The site on this archaeal DUF167 domain-containing protein poses a mixed chemical problem. The end of a helix and the loop after it present nonpolar side chains and exposed backbone among arginines and glutamates, and a nearby strand adds charges of both signs. A binder, here an antibody Fv, has to accommodate them together. All structures and binding effects described here are computed, and none is measured in the laboratory.

Target sequence: MKIKVRVKPNSEEQSVEKISSELFSEKGFDGLYFVRLKSSVEEGKANLELIKVLVRYFGREVKIKSGFTSRTKIVWVED

Starting Fv: VH: QITLKESGPTLVKPTQTLTLTCTFSGFSASKSGMRISWIRQPPGKALEWLALILFNDDKDNNPSLKSRLTVTKDTSKNQVVLTMTNMDPVDTATYYCARAGPGQLLEYWGQGTLVTVSS VL: DIQMTQSPSSLSTSVGDRVTITCRASQGISKALAWYQQKPGKAPKLLIYEASKLQSGVASRFSGSGSGTDFTFTISSLQPEDVATYFCQQGYSLHTTFGQGTKLEIK

Predicted structure:
């Protein structure tokens, strides 16, 4: 499945919030997720933490498809 | 059909190590989509999350118990093993393994096994 | 850790009555809340996820609402088979936590 992810770095706690389907419905996407990370704004470090957090949340393999330097990323989650 | 079942001793003495095995079917221990959580429930009390393990051997323990807990998997047997050291009577509980979905949703549970810790 | 506080701790009511159970989180958890039913000697059963979404195969008399810190679970018309303990779970943090439970009985 393909999802959108908005990242907030420099958080005290890691968290994953699925945005309600009533608040987010975009053709070609299976959901929008707001993710808090502990890592600083350093992009490579935050992206590695993001993958780890999402794999733990979904229990599935995860790949960032686009938006590597953006707060909004397109992410593939293995079915 | 997804199933899980806990097995191990039902009586343990204080200070001993508890070893519990979760045997599951309907999904593979090595495939994406495998996430097993261990949860316990003292009689008449709230559920407590203990640990998780993923298909890629990533794992995490409840911080309040982390030095006492070890979780491992045996891919060839479709089994996950929980080890808990230095058991105490307060650890008397029903122990469950469950397959957890996104947001820690516990859709599939084992039947649970009661472990009593006493002299 | 996020603490989950349920109210009431027990409830006794009549068949056909409306039942309301509340759950409060110690911090905002958006809609990352699930409700479970547990009968004696059984594993918990998932009823409600994402605060208000009904799990497949669950009777429509069960419902949930809320967001942020305050959540409500409702049985619209109590049935004899609904005698159980009900509890909430937050899935907002990676270290999930549970409410202490509400024991529901029929008088």

Residues are numbered sequentially along each chain, with no antibody numbering scheme. At the start, the heavy-chain loops cover target V55 to E61, while the light chain lies by target E17 and K18.

## Trial 1: heavy-chain L54D and K59Q

Both replacements fall in CDR-H2, where L54 rests against target V55 and R56 and the backbone of K59 hydrogen-bonds to R56. Probably, the pair leaves the binder holding the target much less tightly, so the starting design stays. No reliable binding pose emerges. A carboxylate may be poorly tolerated against valine, although the two effects cannot be separated.

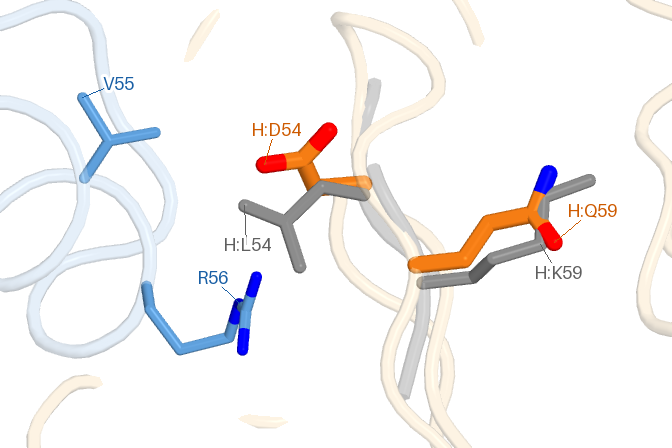
Heavy-chain L54D and K59Q near target V55 and R56, with old side chains in gray, new ones in orange and target residues in blue. Dashes in these pictures mark polar contacts in a single prediction; the text follows the consensus of the predictions, so the two can differ.

## Trial 2: heavy-chain M34L and N56W

M34 in CDR-H1 only grazes target G59, as N56 in CDR-H2 does target V55. Once M34L and N56W are introduced, the predicted interaction weakens sharply, and the Fv cannot be placed with confidence. The bulk of tryptophan is a plausible cause, but the leucine may also contribute.

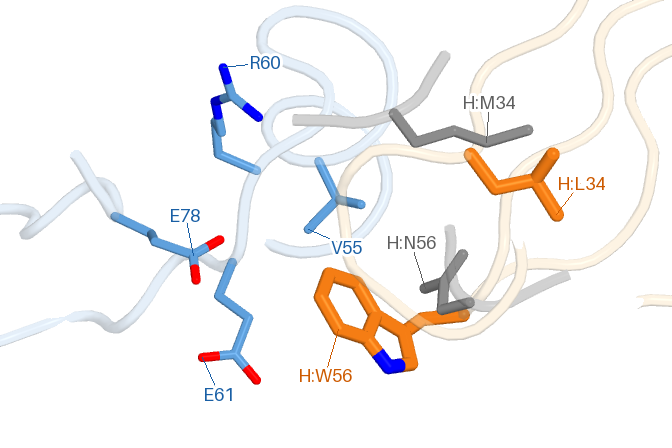
Heavy-chain N56W and M34L with target V55, R60, E61 and E78.

## Trial 3: heavy-chain R35F

R35 in CDR-H1 hydrogen-bonds to the backbone of target R56 and Y57. Taken alone, the R35F variant is predicted to bind more tightly than the starting design, and it becomes the best design so far.

The ring lies against target G59, and heavy-chain G103 gains a backbone-to-backbone hydrogen bond with target Y57, while heavy-chain K59 loses its bond to target R56. Glycine leaves its backbone uncovered, and a flat ring may suit that surface better than a flexible, charged side chain that is costly to desolvate.

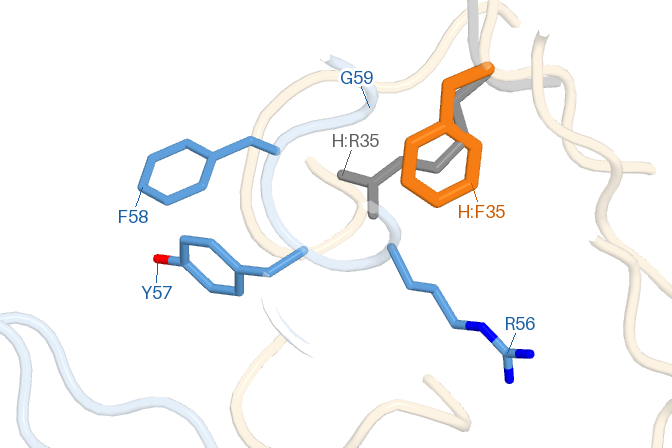
Heavy-chain R35F with target R56, Y57, F58 and G59.

## Trial 4: heavy-chain M34F

The neighboring M34 has only marginal contact with target G59. In the prediction, M34F leaves the binder holding the target more tightly, and it is carried forward. The phenylalanine is just as peripheral, and heavy-chain S32 loses its packing against target E61, so the contacts do not explain the gain. The ring may support CDR-H1 from within the antibody.

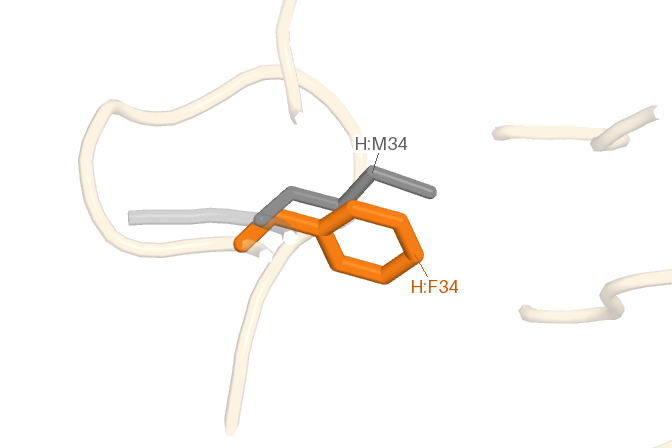
Heavy-chain M34F, with no target residue close enough to be drawn.

## Trial 5: light-chain S30R and Y92G

S30 in CDR-L1 touches and hydrogen-bonds to target E17. Y92 in CDR-L3 lies against target S15 and E17 and hydrogen-bonds to target R36. Once S30R and Y92G are introduced, the modelled interaction strengthens, and both join the best design so far.

The arginine forms a salt bridge with target E17 and reaches I19, while the glycine merely brushes target V16. In the heavy chain, F35 gains contact with target F58, S32 regains its packing against target E61, and P102 leaves target Y57. The new charge pair may drive the gain, or removing the tyrosine may let the Fv settle differently. Neither replacement is tested alone.

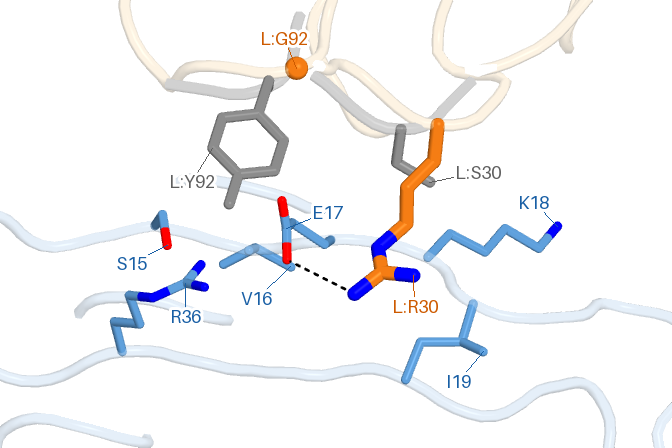
Light-chain S30R and Y92G with target S15, V16, E17, K18, I19 and R36.

## Trial 6: heavy-chain L52Q

L52 in CDR-H2 sits against target R56. Taken alone, the L52Q variant is expected to bind less tightly than the best design so far and is set aside. Glutamine scarcely reaches R56, and light-chain L94 loses its hydrogen bond to that residue. Heavy-chain D58 and K59 gain polar contacts with R56, but these apparently do not make up for the lost nonpolar packing.

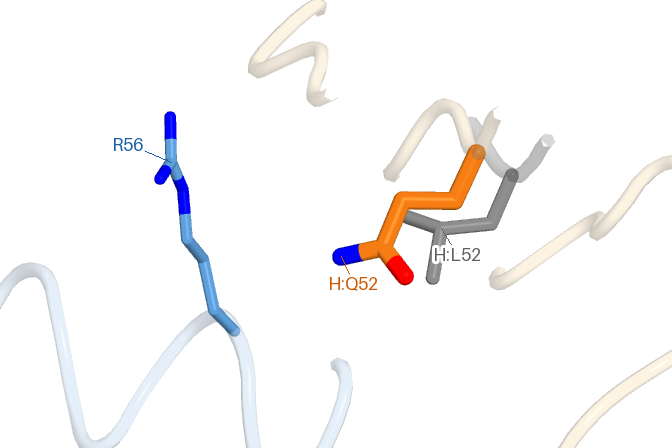
Heavy-chain L52Q with target R56.

## Trial 7: light-chain E50D and L94S

E50 in CDR-L2 forms a salt bridge with target K18. L94 in CDR-L3 packs against target R56 and Y57, and its backbone hydrogen-bonds to R56. Together, E50D and L94S are predicted to leave the binder much less tightly bound. Aspartate keeps the salt bridge, whereas serine makes no stable target contact. This points to the loss of leucine as the likelier cause, without isolating it.

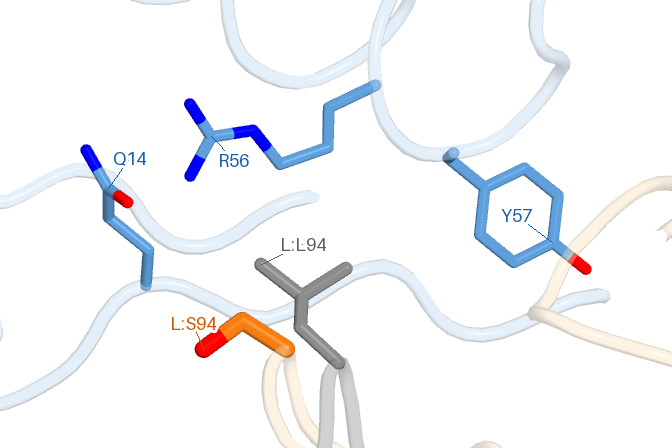
Light-chain L94S with target Q14, R56 and Y57.

## Trial 8: heavy-chain F35R

F35 now lies against target F58 and G59, and F35R restores the starting residue. Once it is introduced, the computed interaction weakens greatly. Arginine recovers its hydrogen bonds to the backbone of target R56 and Y57, but light-chain L94 loses its hold on R56. As in trial 3, aromatic packing appears to be worth more here than those bonds.

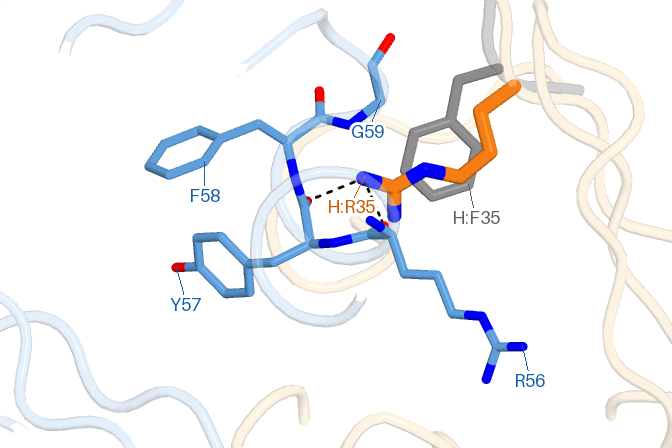
Heavy-chain F35R with target R56, Y57, F58 and G59.

## Trial 9: heavy-chain F34Q

Heavy-chain F34 only skims target G59. Taken alone, the F34Q variant is predicted to bind far less tightly than the best design so far. Glutamine makes equally little contact, but heavy-chain F35 slips off target F58 and heavy-chain L54 off target R56. The order of phenylalanine, then methionine, then glutamine suggests that a large hydrophobic residue here helps position the binding loops.

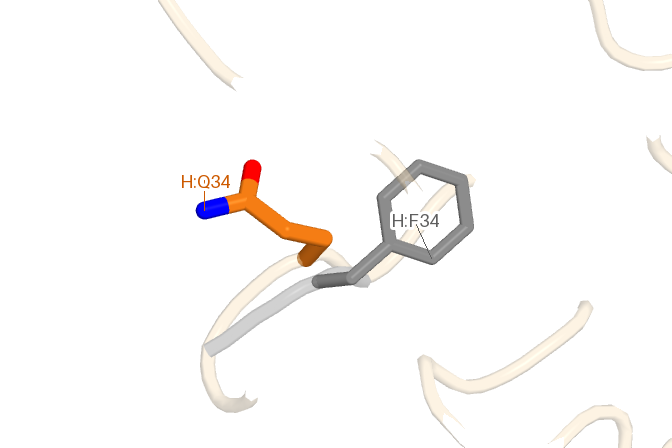
Heavy-chain F34Q, with no target residue near enough to be shown.

## Trial 10: heavy-chain S32Y

S32 in CDR-H1 hydrogen-bonds to the backbone of target E61 and touches E61 and E78. S32Y is expected to leave the binder holding the target much less tightly. Tyrosine still touches both glutamates and hydrogen-bonds to E61, but the bond to the backbone is gone, as is the contact between heavy-chain F35 and target F58. A short side chain probably lets the loop approach the target backbone more closely.

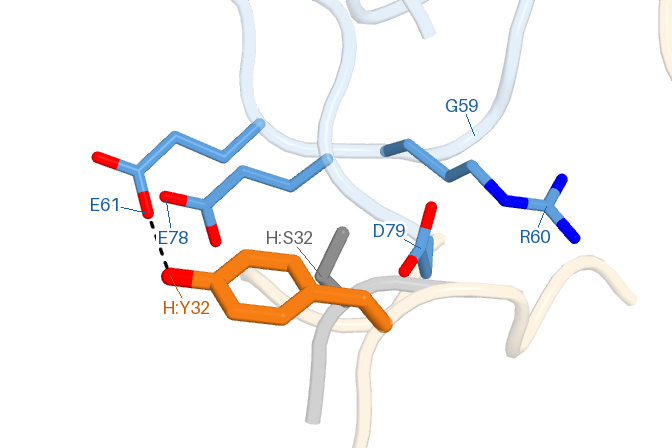
Heavy-chain S32Y with target G59, R60, E61, E78 and D79.

## Trial 11: heavy-chain P102R

P102 in CDR-H3 rests on target F58. Once P102R is introduced, the predicted interaction weakens severely. Arginine keeps the F58 contact but brings a positive charge close to target K18. Repulsion and the loss of proline's rigidity may both contribute.

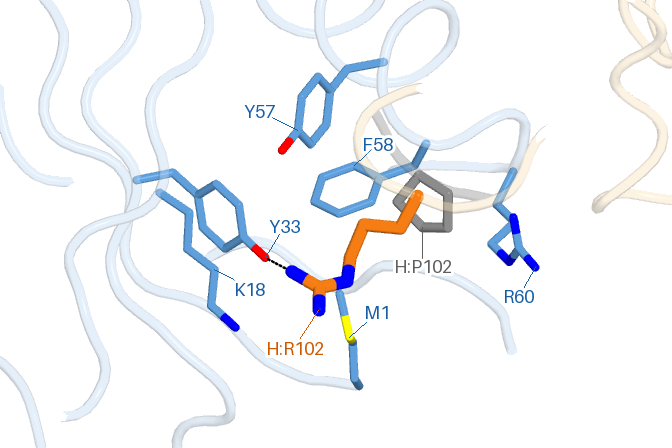
Heavy-chain P102R with target K18, Y33, Y57, F58 and R60.

## Trial 12: heavy-chain N56L and P102D

Heavy-chain N56 lies at the fringe of target V55, and P102 contacts target F58. The variant carrying N56L and P102D is computed to bind far less tightly than the best design so far. It has no dependable pose from which to read contacts. Placing a charge against an aromatic patch could be costly, though N56L may share responsibility.

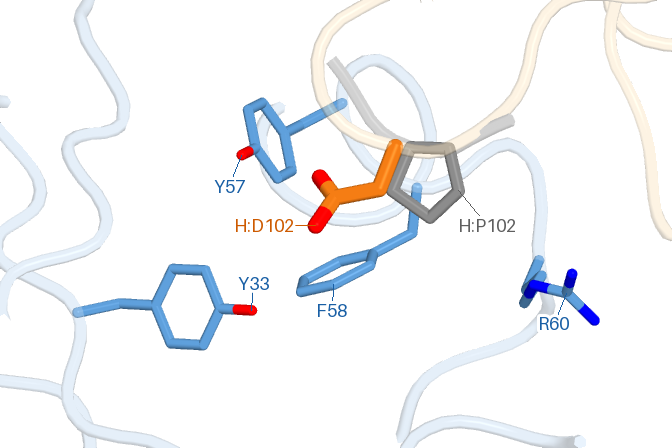
Heavy-chain P102D, laid onto the earlier design's pose, with target Y33, Y57, F58 and R60.

## Trial 13: heavy-chain G33R

G33 in CDR-H1 makes a backbone-to-backbone hydrogen bond with target G59. According to the prediction, G33R leaves the binder much less tightly bound. Arginine forms salt bridges with target E61 and E78, and its backbone bonds to target R60. However, the G59 bond disappears, and heavy-chain S32 loses its contacts with both glutamates. The close backbone fit that glycine allows seems to matter more than added charge pairs.

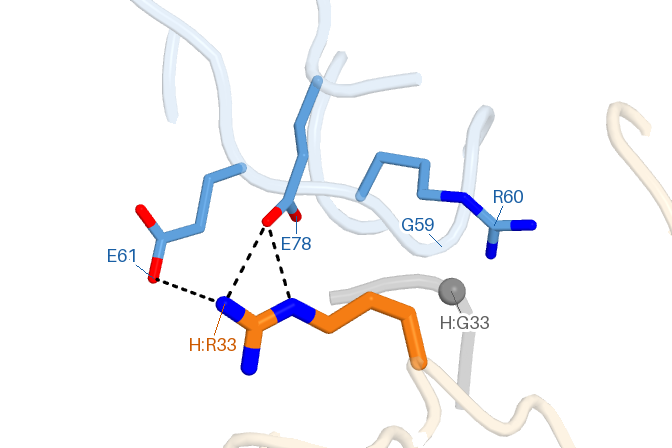
Heavy-chain G33R with target G59, R60, E61 and E78.

## Trial 14: heavy-chain D60E

D60 in CDR-H2 lies against target R56 and forms a salt bridge with it. Once D60E is introduced, the modelled interaction persists at about the same strength, and the best design so far keeps aspartate. Glutamate preserves the salt bridge, suggesting that this charge pair tolerates a longer side chain.

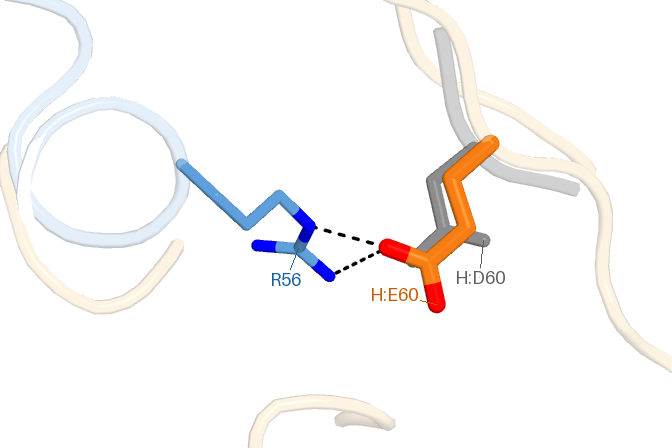
Heavy-chain D60E with target R56.

## Trial 15: heavy-chain F55V and light-chain R30G

Heavy-chain F55 in CDR-H2 spans target V55, G59, R60 and E61, while light-chain R30 pairs with target E17 and touches I19. The variant carrying F55V and R30G is expected to bind far less tightly than the best design so far, and its placement is uncertain. Both replacements shorten contacting side chains, so either could account for the loss.

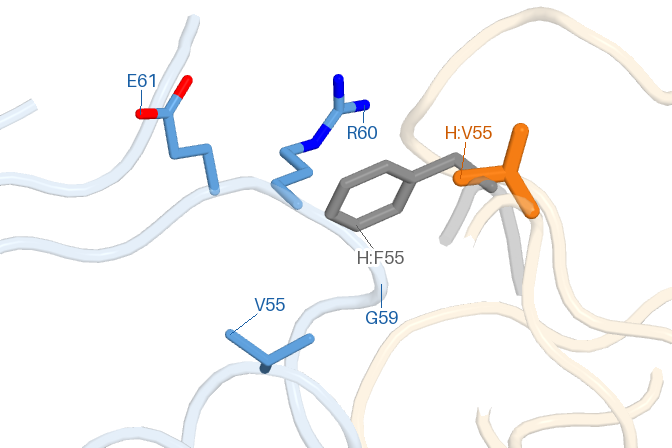
Heavy-chain F55V with target V55, G59, R60 and E61.

## Trial 16: heavy-chain F55L

This replacement changes only the ring that covers target V55 and G59 to E61. F55L is predicted to leave the binder holding the target much less tightly, again without a reliable pose. Leucine is also hydrophobic, so the position probably needs the breadth and flatness of an aromatic ring.

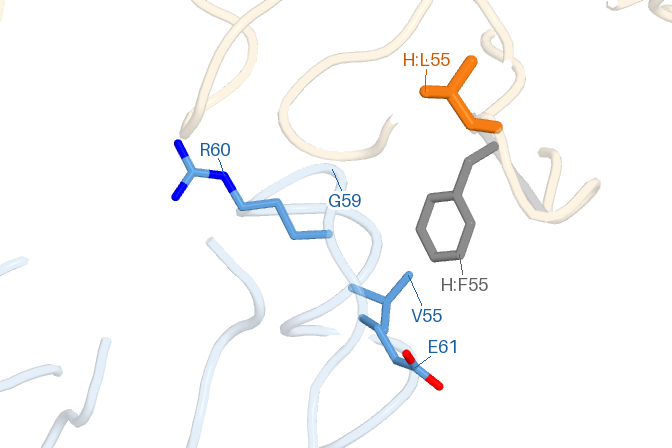
Heavy-chain F55L with target V55, G59, R60 and E61.

## Trial 17: heavy-chain P102V and light-chain L94V

Heavy-chain P102 meets target F58, and light-chain L94 meets target R56 and Y57. Once both become valine, the computed interaction weakens greatly. Heavy-chain V102 touches target Y57 and F58. Light-chain V94 keeps target R56 and gains a backbone hydrogen bond with Q14 but gives up Y57, and heavy-chain F35 leaves target F58. The branched valines may shift how the Fv sits, but the contacts do not clearly explain so large a loss.

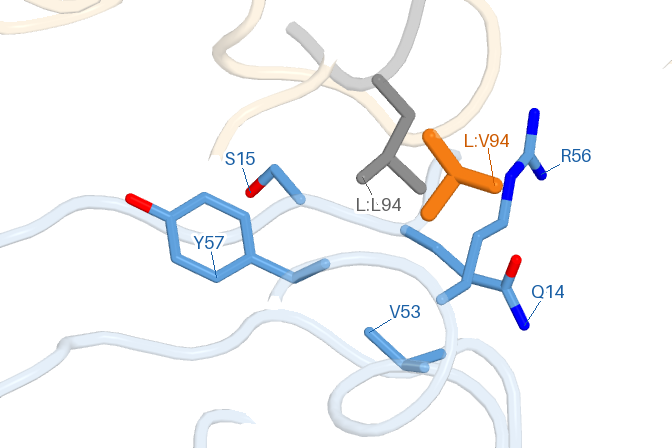
Light-chain L94V with target Q14, S15, V53, R56 and Y57.

## The final design and the target's preferences

The best design overall comes from trial 5 and carries heavy-chain M34F and R35F with light-chain S30R and Y92G. It is predicted to bind much more tightly than the starting design, and its interface is modelled with confidence.

Final Fv: VH: QITLKESGPTLVKPTQTLTLTCTFSGFSASKSGFFISWIRQPPGKALEWLALILFNDDKDNNPSLKSRLTVTKDTSKNQVVLTMTNMDPVDTATYYCARAGPGQLLEYWGQGTLVTVSS VL: DIQMTQSPSSLSTSVGDRVTITCRASQGIRKALAWYQQKPGKAPKLLIYEASKLQSGVASRFSGSGSGTDFTFTISSLQPEDVATYFCQQGGSLHTTFGQGTKLEIK

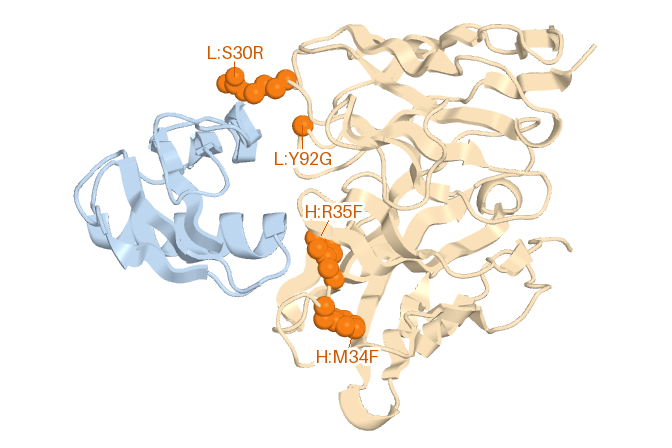
The final complex, with the target in pale blue, the binder in pale orange and the side chains that differ from the start as orange spheres.

The predictions favor aromatic rings at heavy-chain 35 and 55 to cover the surface around target G59, backed by a large hydrophobic residue at heavy-chain 34. They favor small residues where the loops bond to the target backbone, namely heavy-chain S32 and G33. Heavy-chain G103 makes a similar bond but is untested, and proline is the preferred residue of those tried at heavy-chain 102.

Around target R56, the favored arrangement combines leucines at heavy-chain 52 and 54 and light-chain 94 with either aspartate or glutamate at heavy-chain 60. Of these leucines, only L52 is tested alone. Along the strand, light-chain R30 and E50 complement target E17 and K18, although the gain with R30 is seen only together with light-chain G92.

The predictions disfavor bulky residues at heavy-chain 32 and 33, polar replacements at the hydrophobic positions, a smaller side chain at heavy-chain 55, and added positive charge near target K18. On this site, extra salt bridges do not appear to compensate for lost packing or a disturbed backbone fit.